# Substitutions in a minibinder against a clostridial cytidylate kinase-like protein

The surface covered by the binder was largely helical: a stretch of tyrosines, aliphatic side chains and charged residues, with a neighboring aromatic patch nearer the C-terminus. It belonged to a cytidylate kinase-like family protein from Clostridia, and the 84-residue minibinder met it mainly with helices 1, 3 and 4. All structures and binding outcomes here were computed, and none was measured.

Target sequence: MKDRIIICVSREYGSGGGLVGKKLAEQLGIKYYDKKLIEKTARDHDLPEEYVAEMDEKPIGWFSAGIQSPYRSDYHDALFYVMNDRVFYLQAETIKSIAAEGSCVIIGRVAEEVLKEDPDMVSVFIHAEKEDRINRVMGNEGFTYKEAERMVRKMDKNRANYHNFYSDRKWGRCESYDFSISTSRFGIDGAVKGIVKLLE

Starting binder: DVFTDEERERQKAIAQARINVVKKNASNPTIAEVLRLYQQAVAYAESKDDSGFKKARRAVPKLFFEKGAEGEFDALVAALRAAD

Structure prediction before any mutation:
Amino acid sequence: MKDRIIICVSREYGSGGGLVGKKLAEQLGIKYYDKKLIEKTARDHDLPEEYVAEMDEKPIGWFSAGIQSPYRSDYHDALFYVMNDRVFYLQAETIKSIAAEGSCVIIGRVAEEVLKEDPDMVSVFIHAEKEDRINRVMGNEGFTYKEAERMVRKMDKNRANYHNFYSDRKWGRCESYDFSISTSRFGIDGAVKGIVKLLE
Amino acid sequence: DVFTDEERERQKAIAQARINVVKKNASNPTIAEVLRLYQQAVAYAESKDDSGFKKARRAVPKLFFEKGAEGEFDALVAALRAAD
């Protein structure tokens, strides 16, 4: 395996991609960034953590959906766009900083676009059958089937829109990543083993 | 992703609102470049070039960050809040 490796993990909601990334980092003895990316971005830029978390991976068009005022001005929308872009870019700079420190696993946030010029970066997409993803979300969140199904659709749409706004590559397409693997087929541990084997 | 005509018009209007705010400080070199980028984004929206629009729009936060112009960024946010 290379002396330095940066593994960018993108994933369908409920696929277990975060857990694959976490186990991969543990097995390789390297750093893992998912929630810590939000904390580090906030700390590095002297921002409230909740501010970064609120804008984290939000689609550009999403900010309008939660606001139902007939008197909303174009200046209000312009403000949300500026704030959304700020969080994306500050996270991108944090991603570059943590990758420069050494080997790591980074979950989502279009990190494979941010680090696309890094020769040590490998991009991975974790997917699973829709029913398996719904069941995982039900177990993890305590949702009913209907709530979990809605959340799976919503979160995948949000991830795709966020990714596709900041990258010319298409979220979830096989050609957008170096490696894609199904956790429905191979399980969490099987996906980890497959990725490790490719890196040998 | 291609914008619908409605979404494109909304994105153009948002960019124009930013232009209106930014023009007031165009003597600042960083703000002048930001103005140019927003004007370029409007032009791309008018020609229905969604890829060009996204690239021009992405360049704005990058410019603020690379030039260390967070004070100018905060002033833009404050001006947009005041105009809202």

Substitutions always refer to the binder. Each design was made from the baseline, the best sequence up to that point, and compared with it.

Design 1. F65H replaced a helix 3 phenylalanine that rested against target Y89 and L90. The change was predicted to boost binding and became the baseline. Histidine kept only the Y89 contact. Elsewhere, binder S51 gained a hydrogen bond to target D168 and binder L76 met target V82, while binder R58 lost its salt bridge to target D168, among other shifts. A smaller, more polar ring may have let the helices settle differently, but the local contacts did not explain the gain.

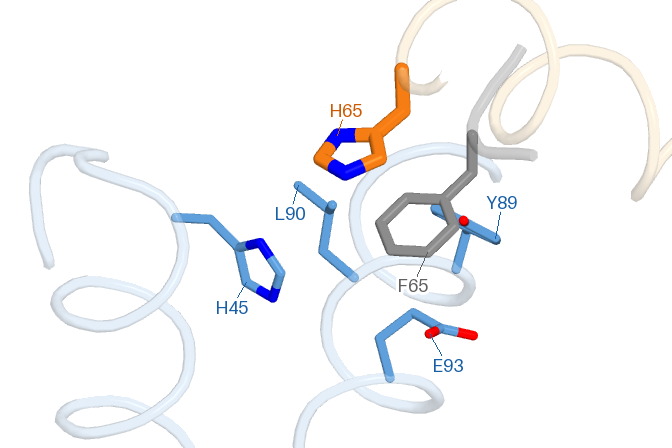
F65H near target Y89 and L90, with the old side chain gray, the new one orange and target residues blue. Dashes in these pictures mark polar contacts in a single prediction; a bond that most other predictions lack is treated as absent in the text.

Design 2. D1P+R57H+H65Y altered an N-terminal residue that grazed target K170, a helix 3 arginine that paired with target D85 and lay against F165, and the histidine on target Y89. It scored below the baseline. H57 still touched target F165 but made no salt bridge, while the other substituted positions kept their partners. Histidine is shorter than arginine and usually uncharged, so the missing ion pair was a plausible cause, although no substitution was tested alone.

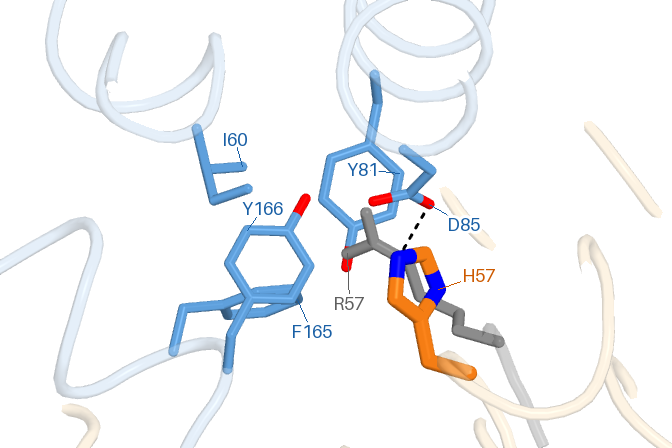
R57H beside target D85 and F165.

Design 3. R58S shortened a helix 3 arginine that lay across target F88 and Y166 and hydrogen-bonded to the Y166 backbone. The calculation disfavored it and could not place the binder with confidence. Serine was probably too short to cover those rings or reach that backbone.

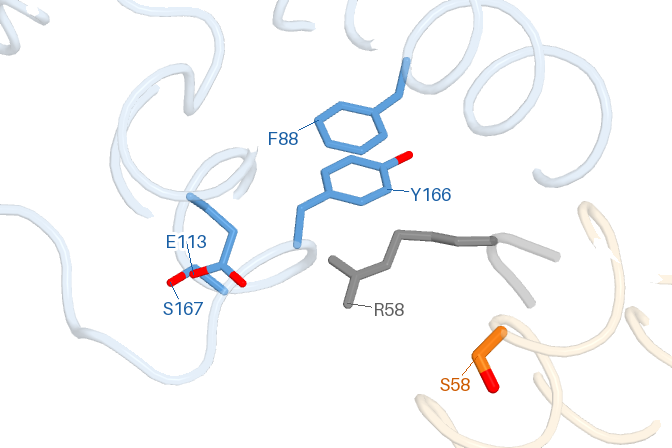
R58S with target F88 and Y166.

Design 4. L80F put an aromatic ring on helix 4, where leucine nestled among target A78, L79 and V82. By the model, this design was less likely to bind, and no reliable arrangement of the complex emerged. Phenylalanine preserved the hydrophobicity, so its larger, flatter shape was the likelier problem on this aliphatic patch.

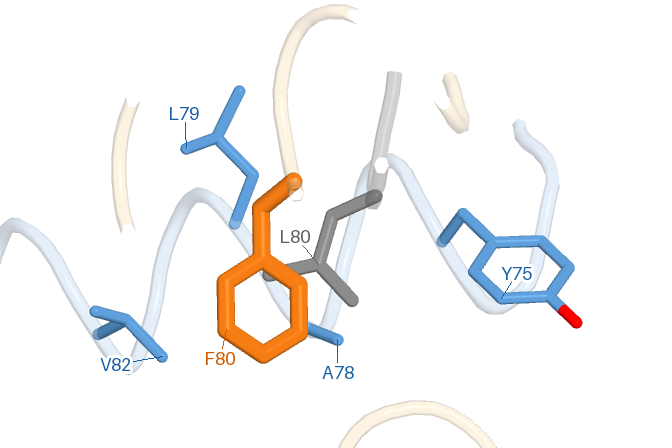
L80F among target A78, L79 and V82.

Design 5. A17P+F73A+D84E changed a helix 1 alanine against target D74 and Y75, a helix 4 phenylalanine on target V82 and R86, and the terminal aspartate, which hydrogen-bonded to target S73 and H76. It scored far below the baseline, with the binder's position left uncertain. Proline could have distorted helix 1, and alanine would have removed a broad packing surface, but the individual effects could not be separated.

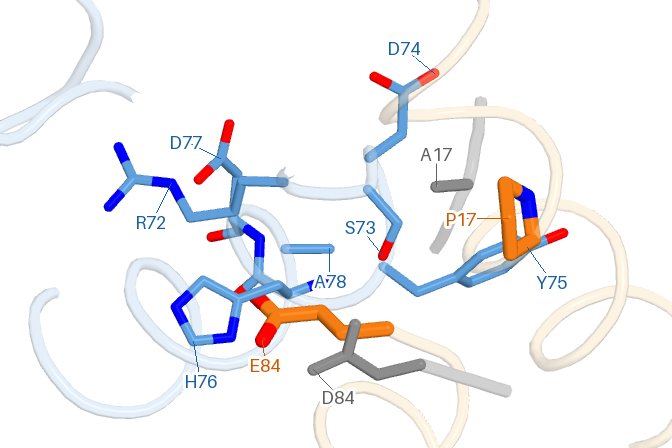
D84E and A17P laid onto the earlier design's pose, near target S73, D74, Y75 and H76.

Design 6. Y38V+R57F+R58I replaced a helix 2 tyrosine that only brushed target V82, together with the arginines facing target D85 and F165 (binder position 57) and target F88 and Y166 (binder position 58). Predicted binding diminished sharply, and there was no dependable model of the interface. Phenylalanine could not form the salt bridge, and beta-branched isoleucine lacked arginine's reach. Losing the tyrosine might also have weakened the binder's own fold.

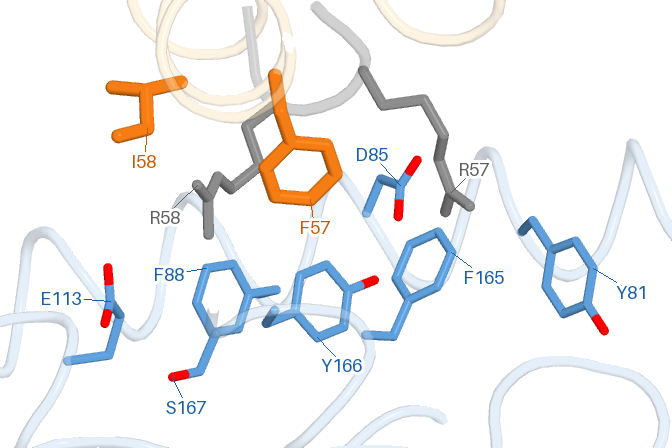
R57F and R58I laid onto the earlier design's pose, with target D85, F88, F165 and Y166.

Design 7. F73N exchanged the ring lying on target V82 and R86 for a small amide. The model judged this design much less likely to bind and found no convincing placement for it. As a lone substitution, it showed that the prediction depended on this position. An aromatic face can cover both a valine and the long stem of an arginine, which asparagine presumably could not do.

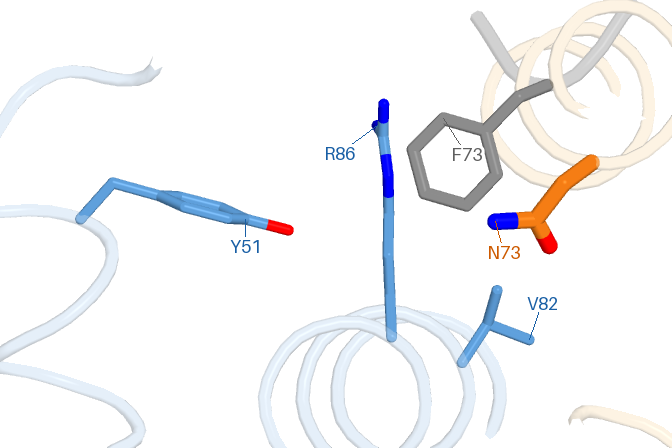
F73N facing target Y51, V82 and R86.

Design 8. K62L+L76I+V77Y changed residues that touched target Y89, V82 and L79, respectively. The calculation strongly disfavored the combination, and its contacts could not be read reliably. Tyrosine may have crowded target L79, and isoleucine brought branching close to the helix 4 backbone, but any of the substitutions could have been responsible.

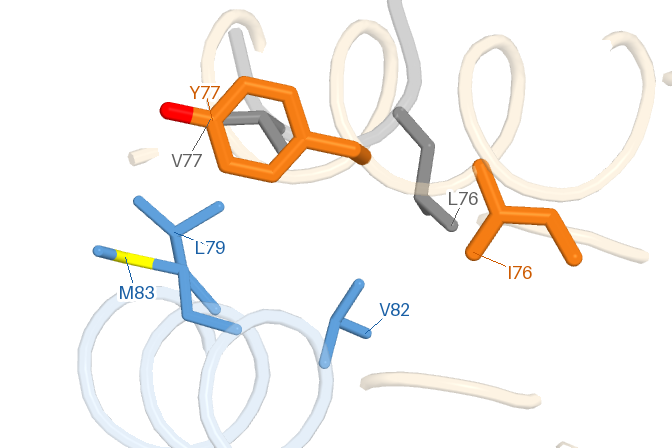
V77Y and L76I next to target L79, V82 and M83.

Design 9. R58M replaced the arginine that covered target F88 and Y166 and bonded to the Y166 backbone. It scored above the baseline and was carried forward. Methionine gave up the hydrogen bond but packed against target D85 and Y89 as well as F88 and Y166, and binder H65 now reached target L90. Taken with the serine result, this suggested that the site rewarded a long, flexible side chain with nonpolar surface and did not require a charge.

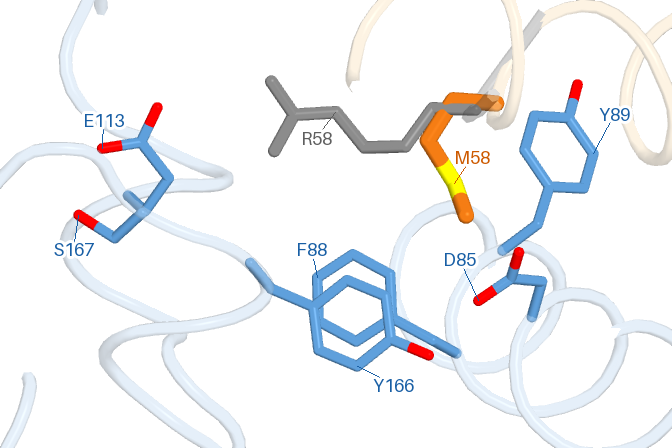
R58M among target D85, F88, Y89 and Y166.

Design 10. L80W placed tryptophan where leucine contacted target A78, L79 and V82. This was predicted to diminish binding severely, and the model settled on no trustworthy complex. Both aromatic replacements had now fared poorly, the larger one more so, consistent with limited room between the helices.

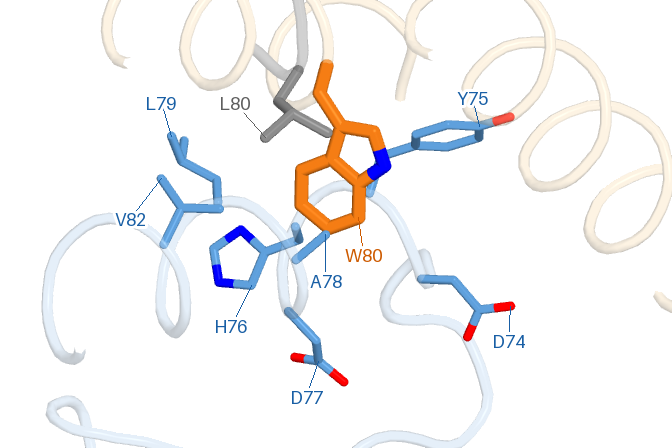
L80W laid onto the earlier design's pose, near target A78, L79 and V82.

Design 11. D1S+R18Q+F73Y altered the residue grazing target K170, a helix 1 arginine against target V82, and the phenylalanine on target V82 and R86. The calculation favored this design, which became the baseline. Y73 preserved the ring's packing and added a hydrogen bond to target Y51. Q18 touched target A78 and V82 and hydrogen-bonded to the A78 backbone, while S1 had no consistent partner. The new hydrogen bonds plausibly outweighed the approach of binder R10 to the like-charged target R72, but no single substitution could be credited.

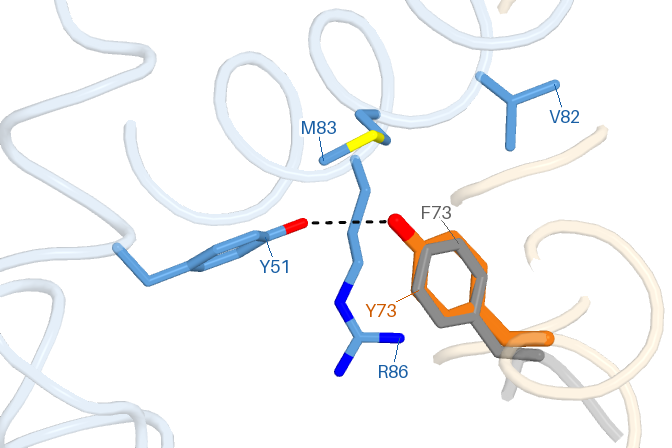
F73Y with target Y51, V82 and R86.

Design 12. A83K lengthened a helix 4 residue that touched target Y75. It scored level with the baseline and was not retained. Lysine kept the same partner, and binder Q11 picked up a contact with target F165. The added charge found no counterpart and probably pointed toward solvent.

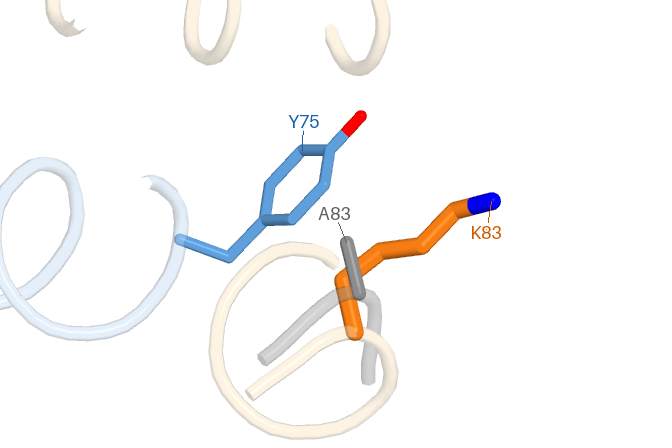
A83K beside target Y75.

Design 13. D84S replaced the terminal aspartate, which hydrogen-bonded to target S73 and H76 and rested on Y75 and H76. Predicted binding was essentially unchanged, so the baseline stood. Serine kept the packing without the hydrogen bonds. At an exposed chain end, where water competes for polar groups, those bonds may have been worth little.

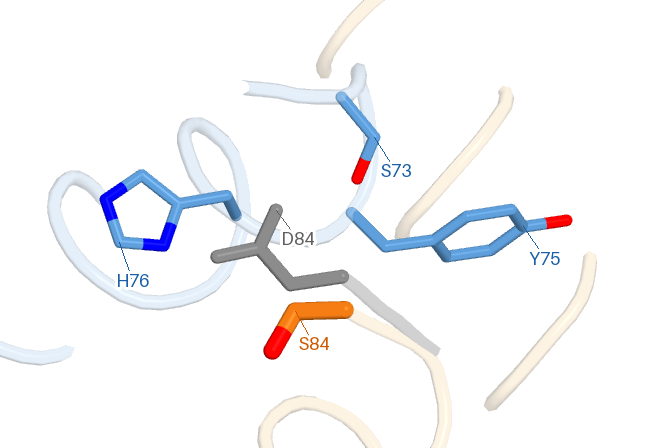
D84S near target S73, Y75 and H76.

Design 14. A13K introduced a positive charge on helix 1, where alanine scarcely reached target D74. The calculation had no clear preference, and the substitution was set aside. Lysine remained only marginally in contact, although binder Q11 again met target F165. Proximity to an acidic residue had not produced a salt bridge.

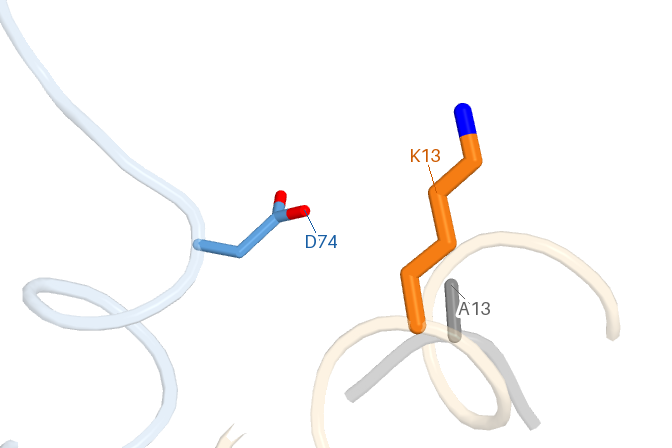
A13K near target D74.

Design 15. A17K replaced the alanine lying against target D74 and Y75. By the model, it was about as likely to bind as the baseline, which stayed in place. K17 kept those contacts and formed a salt bridge with target D74, but binder R10 lost its own bridge to that aspartate. Amid other small rearrangements, one ion pair seemed simply to have replaced another.

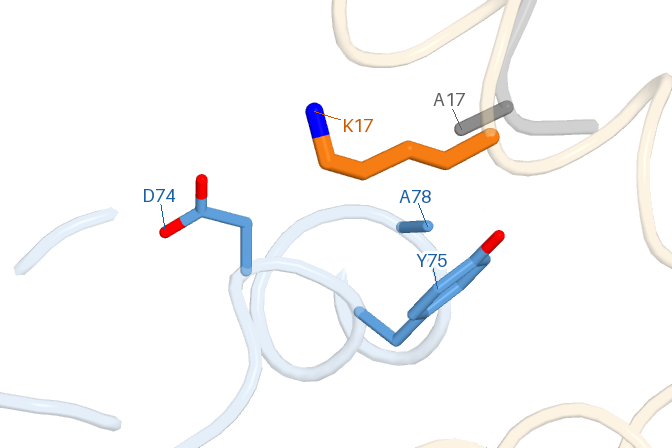
A17K with target D74, Y75 and A78.

Design 11 was the best overall, carrying D1S+R18Q+M58 and the ring changes at positions 65 and 73, or in full D1S+R18Q+R58M+F65H+F73Y. It scored far above the starting binder, and its interface was predicted with confidence.

Final binder: SVFTDEERERQKAIAQAQINVVKKNASNPTIAEVLRLYQQAVAYAESKDDSGFKKARMAVPKLFHEKGAEGEYDALVAALRAAD

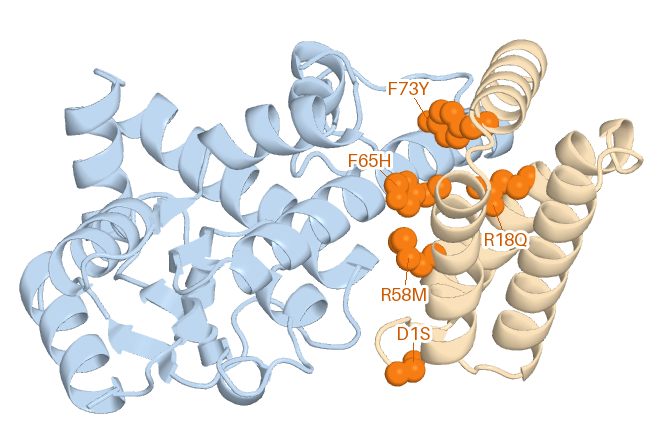
The final complex, with the target pale blue, the binder pale orange and side chains that differ from the start as orange spheres.

The predictions favored close, well-sized packing along the target helix from Y75 to L90. On binder helix 4, they preferred leucine at position 80 against target A78, L79 and V82, and an aromatic ring at 73 over target V82 and R86, with tyrosine also reaching Y51. On helix 3, they favored methionine at 58 among the target's aromatic rings, and histidine over phenylalanine at 65. Keeping binder R57 paired with target D85, and Q18 bonded to the target A78 backbone, was supported only by combined substitutions.

The changes to avoid, by the same predictions, were aromatic bulk at binder position 80, a small polar residue at 58 or 73, and possibly proline within helix 1. Lysines at binder positions 13, 17 and 83 and serine at 84 were tolerated but offered no predicted gain.